Client: A phenylalanine sits in a loop of this site, right beside a strand that carries a valine. They belong to the target, a bacterial Mov34/MPN/PAD-1 family protein, and the binder is a nanobody.

Target sequence: MIVVPIGASGQRLVFTSAVIEHFEKYQQLRWWQREAGGQLFARLALPEILIEEATGPRPTDWRTRNTYRPNRAAEQLEIANRFSRDLHFIGDWHTHPERVPAPSRTDIESMHEMVRKSAHHFNGFVLTIVGTDPLPRSLYVSVVSGSNMFPLSATKPIQ

Starting nanobody: QVQLVESGGGLVQAGDSLRLSCAASGRGFSDYAMGWFRQALGKEREFVAVISGDGREAYYTDSVKGRFTISRDNAKNTVYLQMNSLKPEDTAVYYCARGQTANVVNFLLLTNLDYWGQGTQVTVSS

Predicted starting complex, target first:
């Protein structure tokens, strides 16, 4: 698992082993592998925010080497389904073909569009990007709040 | 501009109860999740509880579950923290804070909150 503290709030994101395995399955390690992405869902065991599921990619998603466009109707159904099981939508993940990723211009533009169109749903959500180096080095995590991104740093797991 | 004013702190003995209040100024109180944080002398501020804008969802840090209850009265623009079975470890300055949306998950993910009260001291003697 990977633990990512959220600044001074005292909460921490915990990426479970199942989610890490899901990310590893879709890392773009080979030239033919398409960009993958999906949604992140967490159970609230405060002060821990346990990210227990990563969804996607779906057969109906549009994917190329450098592009991921999710099926939006499927995303809404995922959110409703998980909420009925006490799993909260907290953000998105997607892959990059570089070793240690950073948000692209497109990622930033999409984030601003999302905030502008749906402020109540996307203020304070998690953006996760998975590169090709071994995790956690290849894991980029930020909290998006309003028009700002606040990058977070993983810490070592507690034994 | 929003102002948040806490009240209800004091000196009590272990096992006693206190009720904190936080009055908020400004419009749209029910559009915002509200929370409580506390800071003991020499320690970092820590999350205590949060309640959604409509009051239907509430979450607590584990150390206060079963003893503390957060609630809100949207007609009075006020959020409350009922603190039962108080322990010396609960001694701290308690701060009320406002989220950016009505959603508690958004509140929990924020690294900074723009609106805080001045705080109210709670002291629990053994």
């Amino acid at each position: 698992m990977i633990v990512v503290p959220i600044g001074a709030s005292g909460q921490r994101l915990v990426f479970t082993s199942a989610v890490i395995e899901h990310f590893e399955k879709y890392q773009q390690l080979r030239w033919w592998q398409r960009e993958a992405g999906g949604q992140l869902f967490a159970r609230l065991a405060l002060p821990e925010i346990l990210i227990e599921e990563a969804t996607g990619p779906r057969p109906t998603d549009w994917r190329t080497r450098n592009t991921y466009r999710p099926n939006r109707a499927a995303e809404q159904l995922e959110i409703a389904n998980r909420f009925s099981r006490d799993l909260h939508f907290i953000g998105d993940w997607h892959t990059h073909p570089e070793r240690v990723p950073a948000p692209s211009r497109t990622d930033i533009e999409s984030m601003h569009e999302m905030v502008r169109k749906s402020a109540h749903h996307f203020n304070g959500f998690v953006l996760t990007i998975v590169g090709t180096d071994p995790l956690p080095r290849s894991l980029y995590v930020s909290v998006v709040s309003g028009s700002n991104m606040f990058p977070l740093s993983a810490t070592k797991p507690i034994q | 501009q929003v102002q948040l004013v806490e009240s209800g702190g004091g000196l009590v003995q272990a096992g006693d109860s206190l009720r904190l209040s936080c009055a908020a100024s400004g419009r749209g109180f029910s559009d915002y999740a509200m929370g409580w944080f506390r800071q003991a002398l020499g320690k970092e501020r820590e999350f205590v509880a949060v309640i959604s804008g409509d009051g239907r969802e509430a979450y607590y840090t584990d150390s206060v579950k079963g003893r503390f209850t957060i609630s809100r009265d949207n007609a009075k623009n006020t959020v409350y923290l009922q603190m039962n079975s108080l322990k010396p470890e609960d001694t701290a300055v308690y701060y009320c804070a406002r989220g950016q949306t009505a959603n508690v998950v958004n509140f929990l993910l924020l690294t900074n909150l723009d609106y805080w009260g001045q705080g109210t001291q709670v002291t629990v003697s053994s």

How do the two meet?

Consultant: All structures and binding effects here are computed, and none is measured. Numbering runs sequentially along each chain rather than by an antibody scheme. The nanobody's CDR3 loop makes most of the contacts, with its Leu109 against that target pair, Phe125 and Val126. CDR2 and the framework meet the target's Leu44 and Leu46. Every substitution is in the binder, and each trial is compared with the current lead, initially the starting design.

Client: What does leucine 109 to valine do in CDR3?

Consultant: Predicted binding is much weaker. Leu109 rests on target Gly124, Phe125 and Val126, whereas the valine variant has no reliable pose. The shorter, branched side chain probably fits this hydrophobic patch poorly.

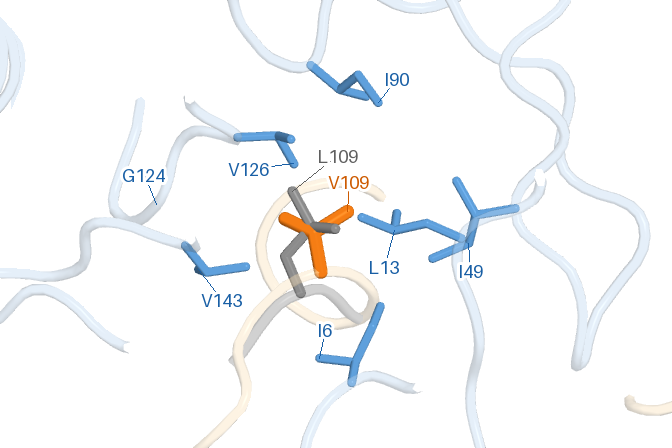
Leucine 109 to valine near target Gly124, Val126 and Val143, with the old side chain gray, the new one orange and target residues blue, as in all close-ups. Dashes in these pictures mark polar contacts in a single prediction; the discussion ignores those that don't recur across predictions.

Client: And valine 105 to isoleucine, asparagine 106 to alanine and asparagine 112 to aspartate, all in CDR3?

Consultant: The calculation favors them, and this becomes the current lead. Ile105 keeps valine's contact with target His88 and also reaches Leu44. Ala106 still lies against target Asn123 and adds a backbone-to-backbone hydrogen bond to it. Position 112 goes from grazing target Phe150 to no lasting contact. Closer packing may help, but no single substitution can take the credit.

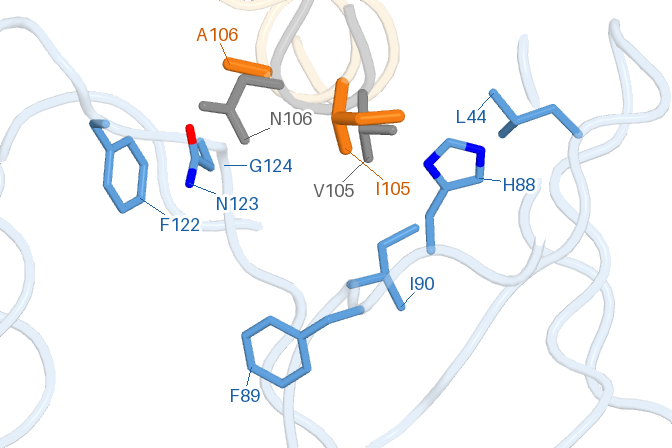
Valine 105 to isoleucine and asparagine 106 to alanine, with target Leu44, His88 and Asn123.

Client: Further along CDR3, what about threonine 111 to valine, leucine 113 to glutamate and aspartate 114 to leucine?

Consultant: This is expected to be a stronger binder, and it takes over as the current lead. Leu113 had no stable partner, but Glu113 hydrogen-bonds to target Ser145 and Asn148 and leans on Phe150. Val111 keeps target Ile6 and picks up Ser9, giving up threonine's contacts with Gly7, Ala8 and Phe150. Position 114 stays uninvolved. A carboxylate suits those polar partners, though its contribution isn't isolated.

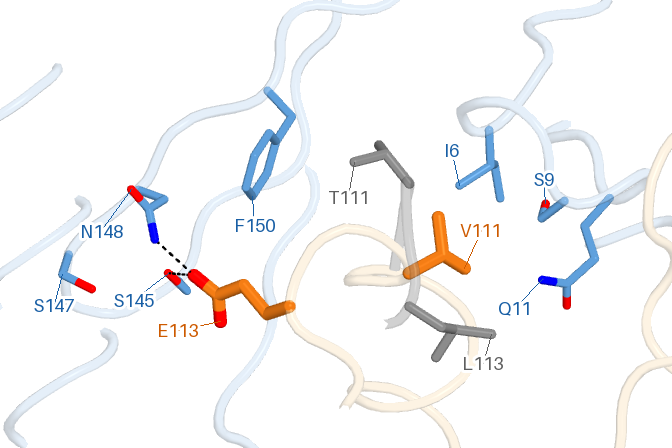
Threonine 111 to valine and leucine 113 to glutamate, with target Ile6, Ser9, Ser145 and Asn148.

Client: Next is glutamate 57 to leucine in CDR2, with leucine 109 to isoleucine and leucine 110 to phenylalanine in CDR3.

Consultant: By the score, it is far inferior. Position 57 has no steady partner either way. Ile109 keeps target Val143 but trades Ile90 and Val126 for Ile6, while Phe110 exchanges target Gly124 and Phe150 for Phe125. The binder shifts, suggesting that side-chain shape matters here as well as hydrophobicity.

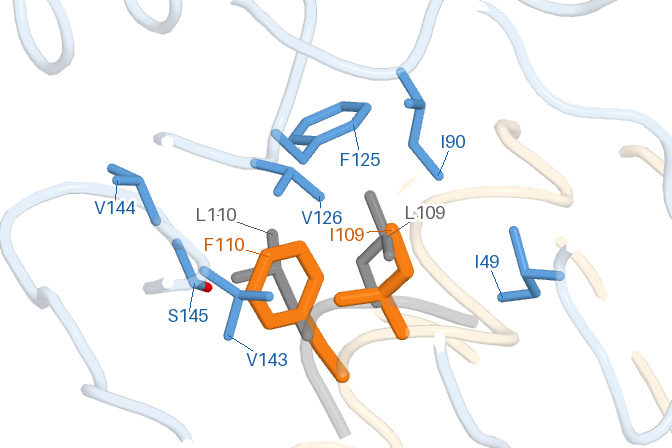
Leucine 109 to isoleucine and leucine 110 to phenylalanine, with target Ile90, Phe125, Val126 and Val143.

Client: How about leucine 109 to tryptophan, valine 111 to isoleucine and aspartate 112 to glutamate?

Consultant: These are strongly disfavored by the calculation. In the current lead, Leu109 meets target Ile90, Val126 and Val143, Val111 meets Ile6 and Ser9, and Asp112 touches Phe150. All three side chains grow and no dependable pose emerges, possibly through crowding.

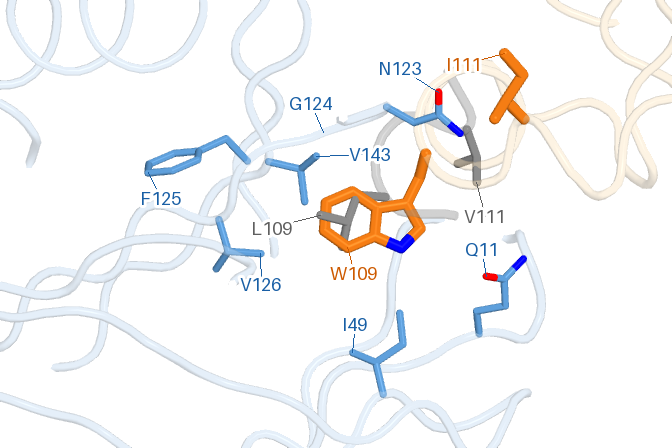
Leucine 109 to tryptophan and valine 111 to isoleucine, with target Gln11, Phe125, Val126 and Val143.

Client: What happens with arginine 56 to lysine in CDR2?

Consultant: Predicted binding is about the same, so the current lead stays. Both side chains are positive, and neither holds on to the target. A backbone hydrogen bond from framework Phe47 to target Ser9 disappears at no evident cost.

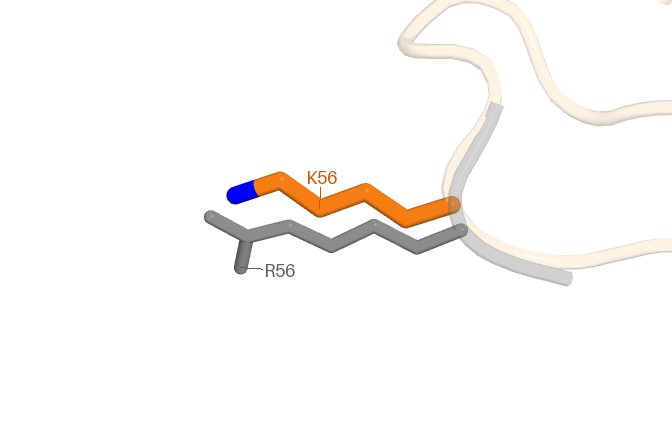
Arginine 56 to lysine, with no target residue close enough to draw.

Client: And isoleucine 105 to valine, valine 111 to threonine and aspartate 112 to glycine?

Consultant: A much weaker binder is expected. Val105 keeps target His88 but swaps Leu44 for Ile90, Thr111 loses target Ile6, and Gly112 leaves Phe150. Backbone hydrogen bonds to target Ser9, Gln11 and Leu46 also go. Thinner packing may loosen the whole interface.

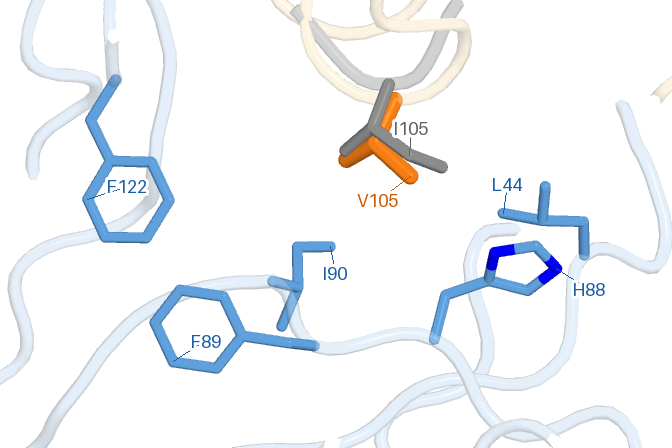
Isoleucine 105 to valine, with target Leu44, His88 and Ile90.

Client: What of tyrosine 59 to phenylalanine in CDR2, plus leucine 108 to phenylalanine and glutamate 113 to valine in CDR3?

Consultant: Predicted binding is far weaker. Tyr59 normally lies on target Leu44, and Leu108 against Gln11, Leu44 and Leu46. Valine cannot reproduce the side-chain hydrogen bonds from Glu113 to target Ser145 and Asn148. With no trustworthy pose, though, the cause remains open.

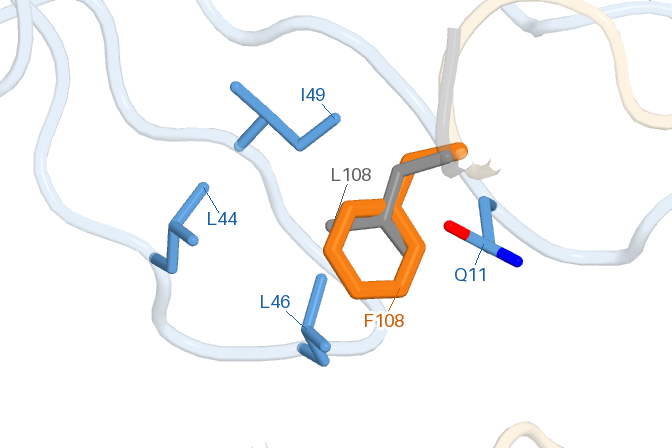
Leucine 108 to phenylalanine, with target Gln11, Leu44 and Leu46.

Client: Suppose we take isoleucine 105 to methionine, leucine 108 to tryptophan and leucine 109 to isoleucine.

Consultant: The calculation disfavors that heavily. The original side chains cover a largely hydrophobic stretch including target Leu44, Leu46, Ile90 and Val126, and the variant finds no convincing placement. Both aromatic replacements at 108 accompany this result, hinting at limited room, although neither comes alone.

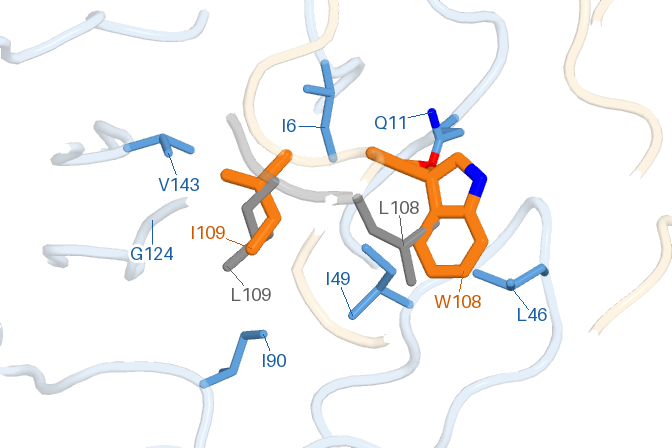
Leucine 108 to tryptophan and leucine 109 to isoleucine, with target Gln11, Leu46, Ile90 and Val143.

Client: Then asparagine 103 to aspartate, leucine 109 to methionine and leucine 110 to glycine, all in CDR3?

Consultant: The variant is markedly inferior by the score. Met109 keeps leucine's partners, but Gly110 abandons target Val143, Val144, Ser145 and Phe150. The binder moves, and position 103 goes from skimming the target's His120 loop to meeting Ala8 and Ser9. Losing the side chain at 110 plausibly removes an anchor.

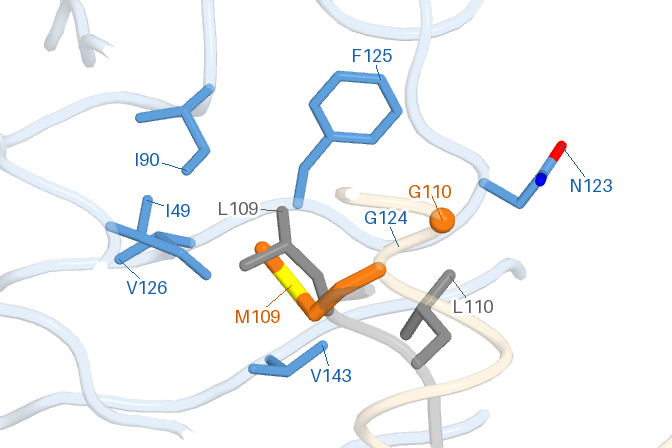
Leucine 109 to methionine and leucine 110 to glycine, with target Ile90, Phe125, Val126 and Val143.

Client: What does alanine 102 to serine do in CDR3?

Consultant: Predicted binding is stronger, making this the current lead. Neither residue keeps a contact with the target, so direct contacts don't explain it. Binder Asn103 and Ile105 now settle on target Phe125, while Ile105 leaves His88 and Leu108 leaves Leu44. Serine may alter how the loop sits.

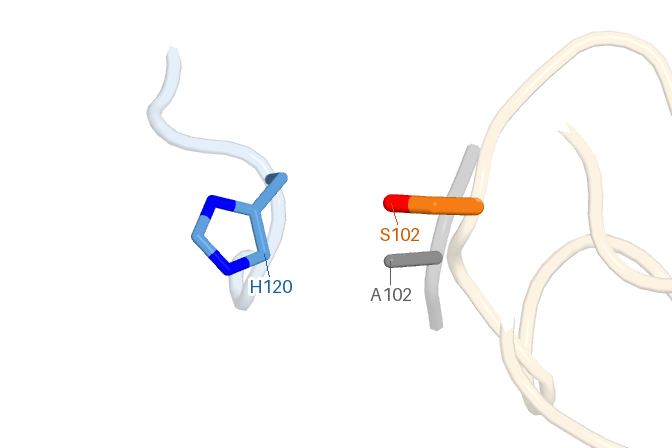
Alanine 102 to serine, with target His120.

Client: How do tyrosine 59 to lysine, isoleucine 105 to proline and leucine 109 to lysine fare?

Consultant: They are expected to give a far weaker binder. Tyr59 rests on target Leu44, Ile105 on Asn123 and Phe125, and Leu109 on Phe125, Val126 and Val143. The variant has no reliable pose. Charges probably suit these greasy surfaces poorly, and proline may distort the loop.

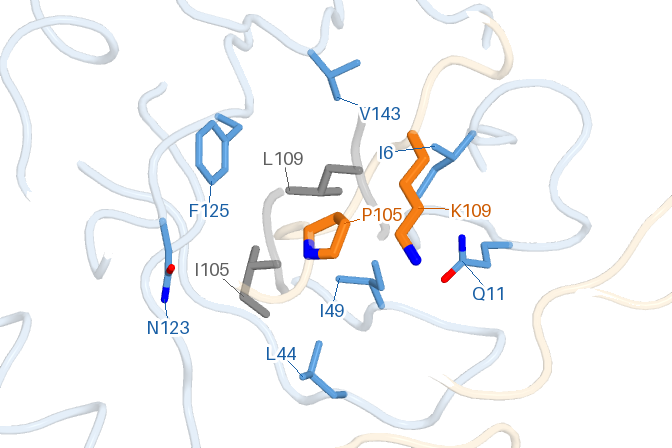
Leucine 109 to lysine and isoleucine 105 to proline, laid onto the earlier design's pose, with target Asn123, Phe125 and Val143.

Client: And serine 102 to arginine, leucine 109 to isoleucine and aspartate 112 to tyrosine?

Consultant: That combination is disfavored by the calculation. Arg102 gains target His120, and Ile109 exchanges Phe125 for Ile90. Tyr112 spreads beyond target Phe150 to Ile6, Gly7, Val143 and Leu152. However, framework Phe37, Arg45 and Phe47 lose their contacts with target Ser9 and Gly10, which may offset the added packing.

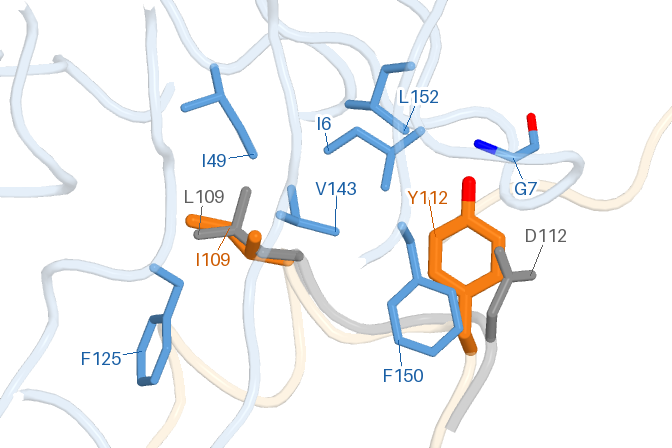
Leucine 109 to isoleucine and aspartate 112 to tyrosine, with target Ile6, Gly7, Phe125 and Phe150.

Client: What about alanine 106 to serine?

Consultant: This trial's predicted binding is weaker. Ala106 sits on target Phe125, whereas serine hydrogen-bonds to the backbone of Asn123 and Gly124. Binder Asn103 loses its bond to target Asn123, and two framework contacts go. The new bonds apparently don't repay what is lost.

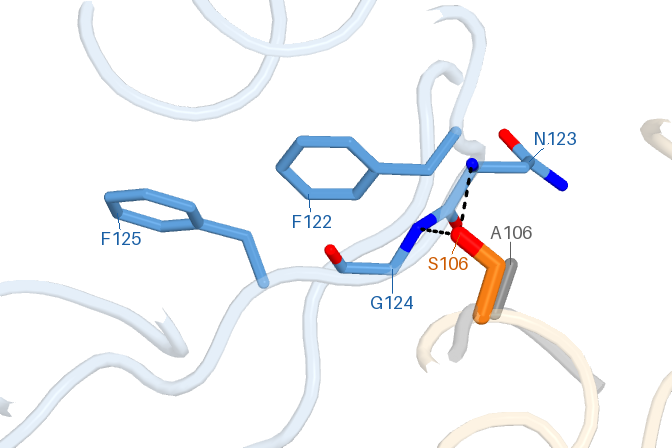
Alanine 106 to serine, with target Asn123, Gly124 and Phe125.

Client: And asparagine 103 to serine, alanine 106 to serine and valine 111 to threonine together?

Consultant: They are much inferior by the score. Asn103 hydrogen-bonds to target Asn123 and the Phe122 backbone, while the shorter serine merely rests on Phe122. Ser106 again trades Phe125 for hydrogen bonds, and Thr111 loses target Ile6. The larger drop suggests that 103, 111 or both matter too.

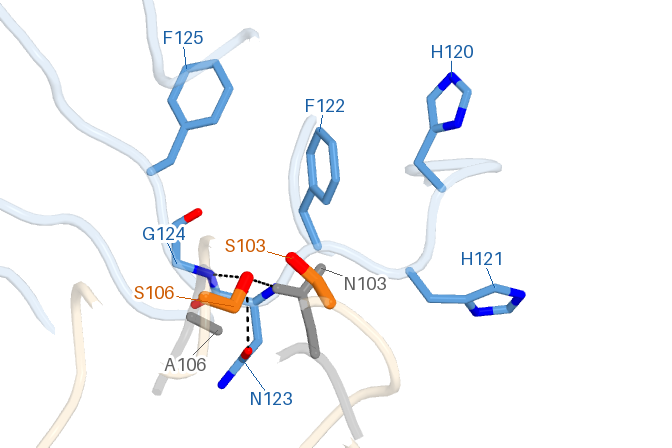
Asparagine 103 to serine and alanine 106 to serine, with target Phe122, Asn123 and Phe125.

Client: Next come serine 102 to asparagine, asparagine 103 to aspartate and leucine 110 to phenylalanine.

Consultant: Predicted binding is considerably weaker. Position 102 still has no partner, and Asp103 loses all of asparagine's contacts, perhaps because a carboxylate cannot donate hydrogen bonds. Phe110 keeps most of leucine's neighbors but swaps target Phe125 for Gly124.

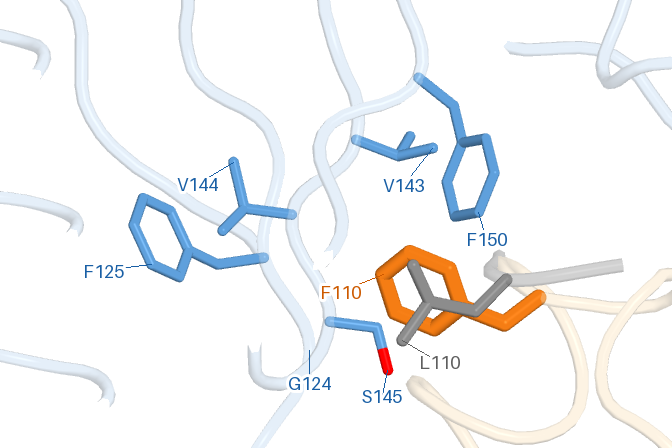
Leucine 110 to phenylalanine, with target Gly124, Phe125, Val143 and Phe150.

Client: What does leucine 110 to tyrosine do?

Consultant: It is strongly disfavored by the calculation. Tyrosine hydrogen-bonds to the backbone of target Phe125 and Val144, but loses leucine's packing against Phe125 and Phe150. The framework also comes away from target Ser9 and Gly10. As a lone substitution, it is good evidence that leucine's shape fits better.

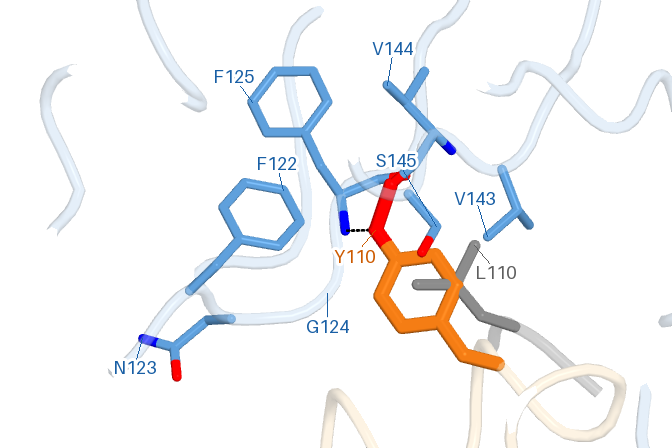
Leucine 110 to tyrosine, with target Phe125, Val143, Val144 and Ser145.

Client: And tyrosine 59 to valine, aspartate 112 to asparagine and glutamate 113 to arginine?

Consultant: Expect a much weaker binder. Val59 keeps target Leu44 and adds Leu46, while Asn112 only brushes target Phe150. Arg113 still meets Phe150 but lacks glutamate's hydrogen bonds to Ser145 and Asn148. That loss may contribute, as may the renewed loss of framework contacts.

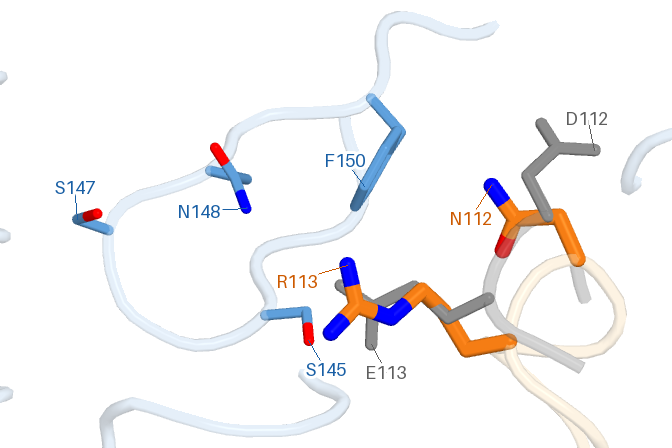
Glutamate 113 to arginine and aspartate 112 to asparagine, with target Ser145, Asn148 and Phe150.

Client: Which design comes out best overall?

Consultant: The one carrying Ser102, Ile105, Ala106, Val111, Asp112, Glu113 and Leu114. Its predicted binding is much stronger than the starting design's, and its interface is modelled with confidence.

Final nanobody: QVQLVESGGGLVQAGDSLRLSCAASGRGFSDYAMGWFRQALGKEREFVAVISGDGREAYYTDSVKGRFTISRDNAKNTVYLQMNSLKPEDTAVYYCARGQTSNVIAFLLLVDELYWGQGTQVTVSS

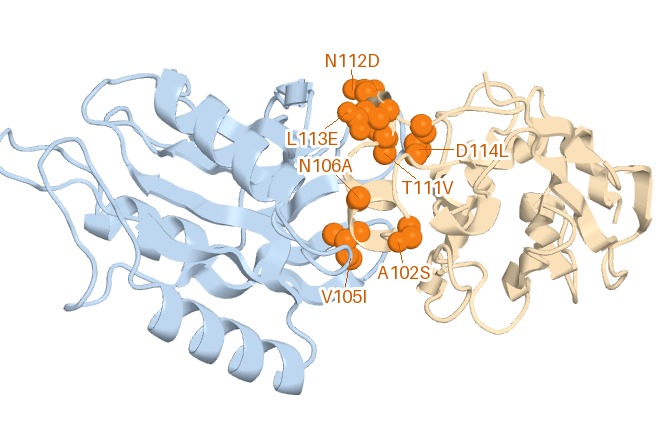
The whole final complex, with the target pale blue, the binder pale orange and side chains that differ from the start as orange spheres.

Client: So what does this target want from a binder?

Consultant: The predictions favor a hydrophobic CDR3 core with polar edges. Binder Leu109 and Leu110 cover target Phe125, Val126, Val143 and Phe150, and every variant replacing either fares worse. Around them, Ile105 and a small, nonpolar Ala106 rest on target Phe125, Leu108 on Leu46, and Val111 on Ile6. At the edges, the favored design has Asn103 bonding to target Phe122 and Asn123, and Glu113 to Ser145 and Asn148. Binder Tyr59 covers target Leu44, the framework holds Ser9 and Gly10, and Ser102 seems to help indirectly.

The evidence from lone substitutions argues against valine at 109, tyrosine at 110 and serine at 106. Combined substitutions also caution against aromatic rings at 108 to 110, charge in the core, and giving up Asn103 or Glu113. Here the calculation tends to disfavor new hydrogen bonds that come at the expense of hydrophobic packing.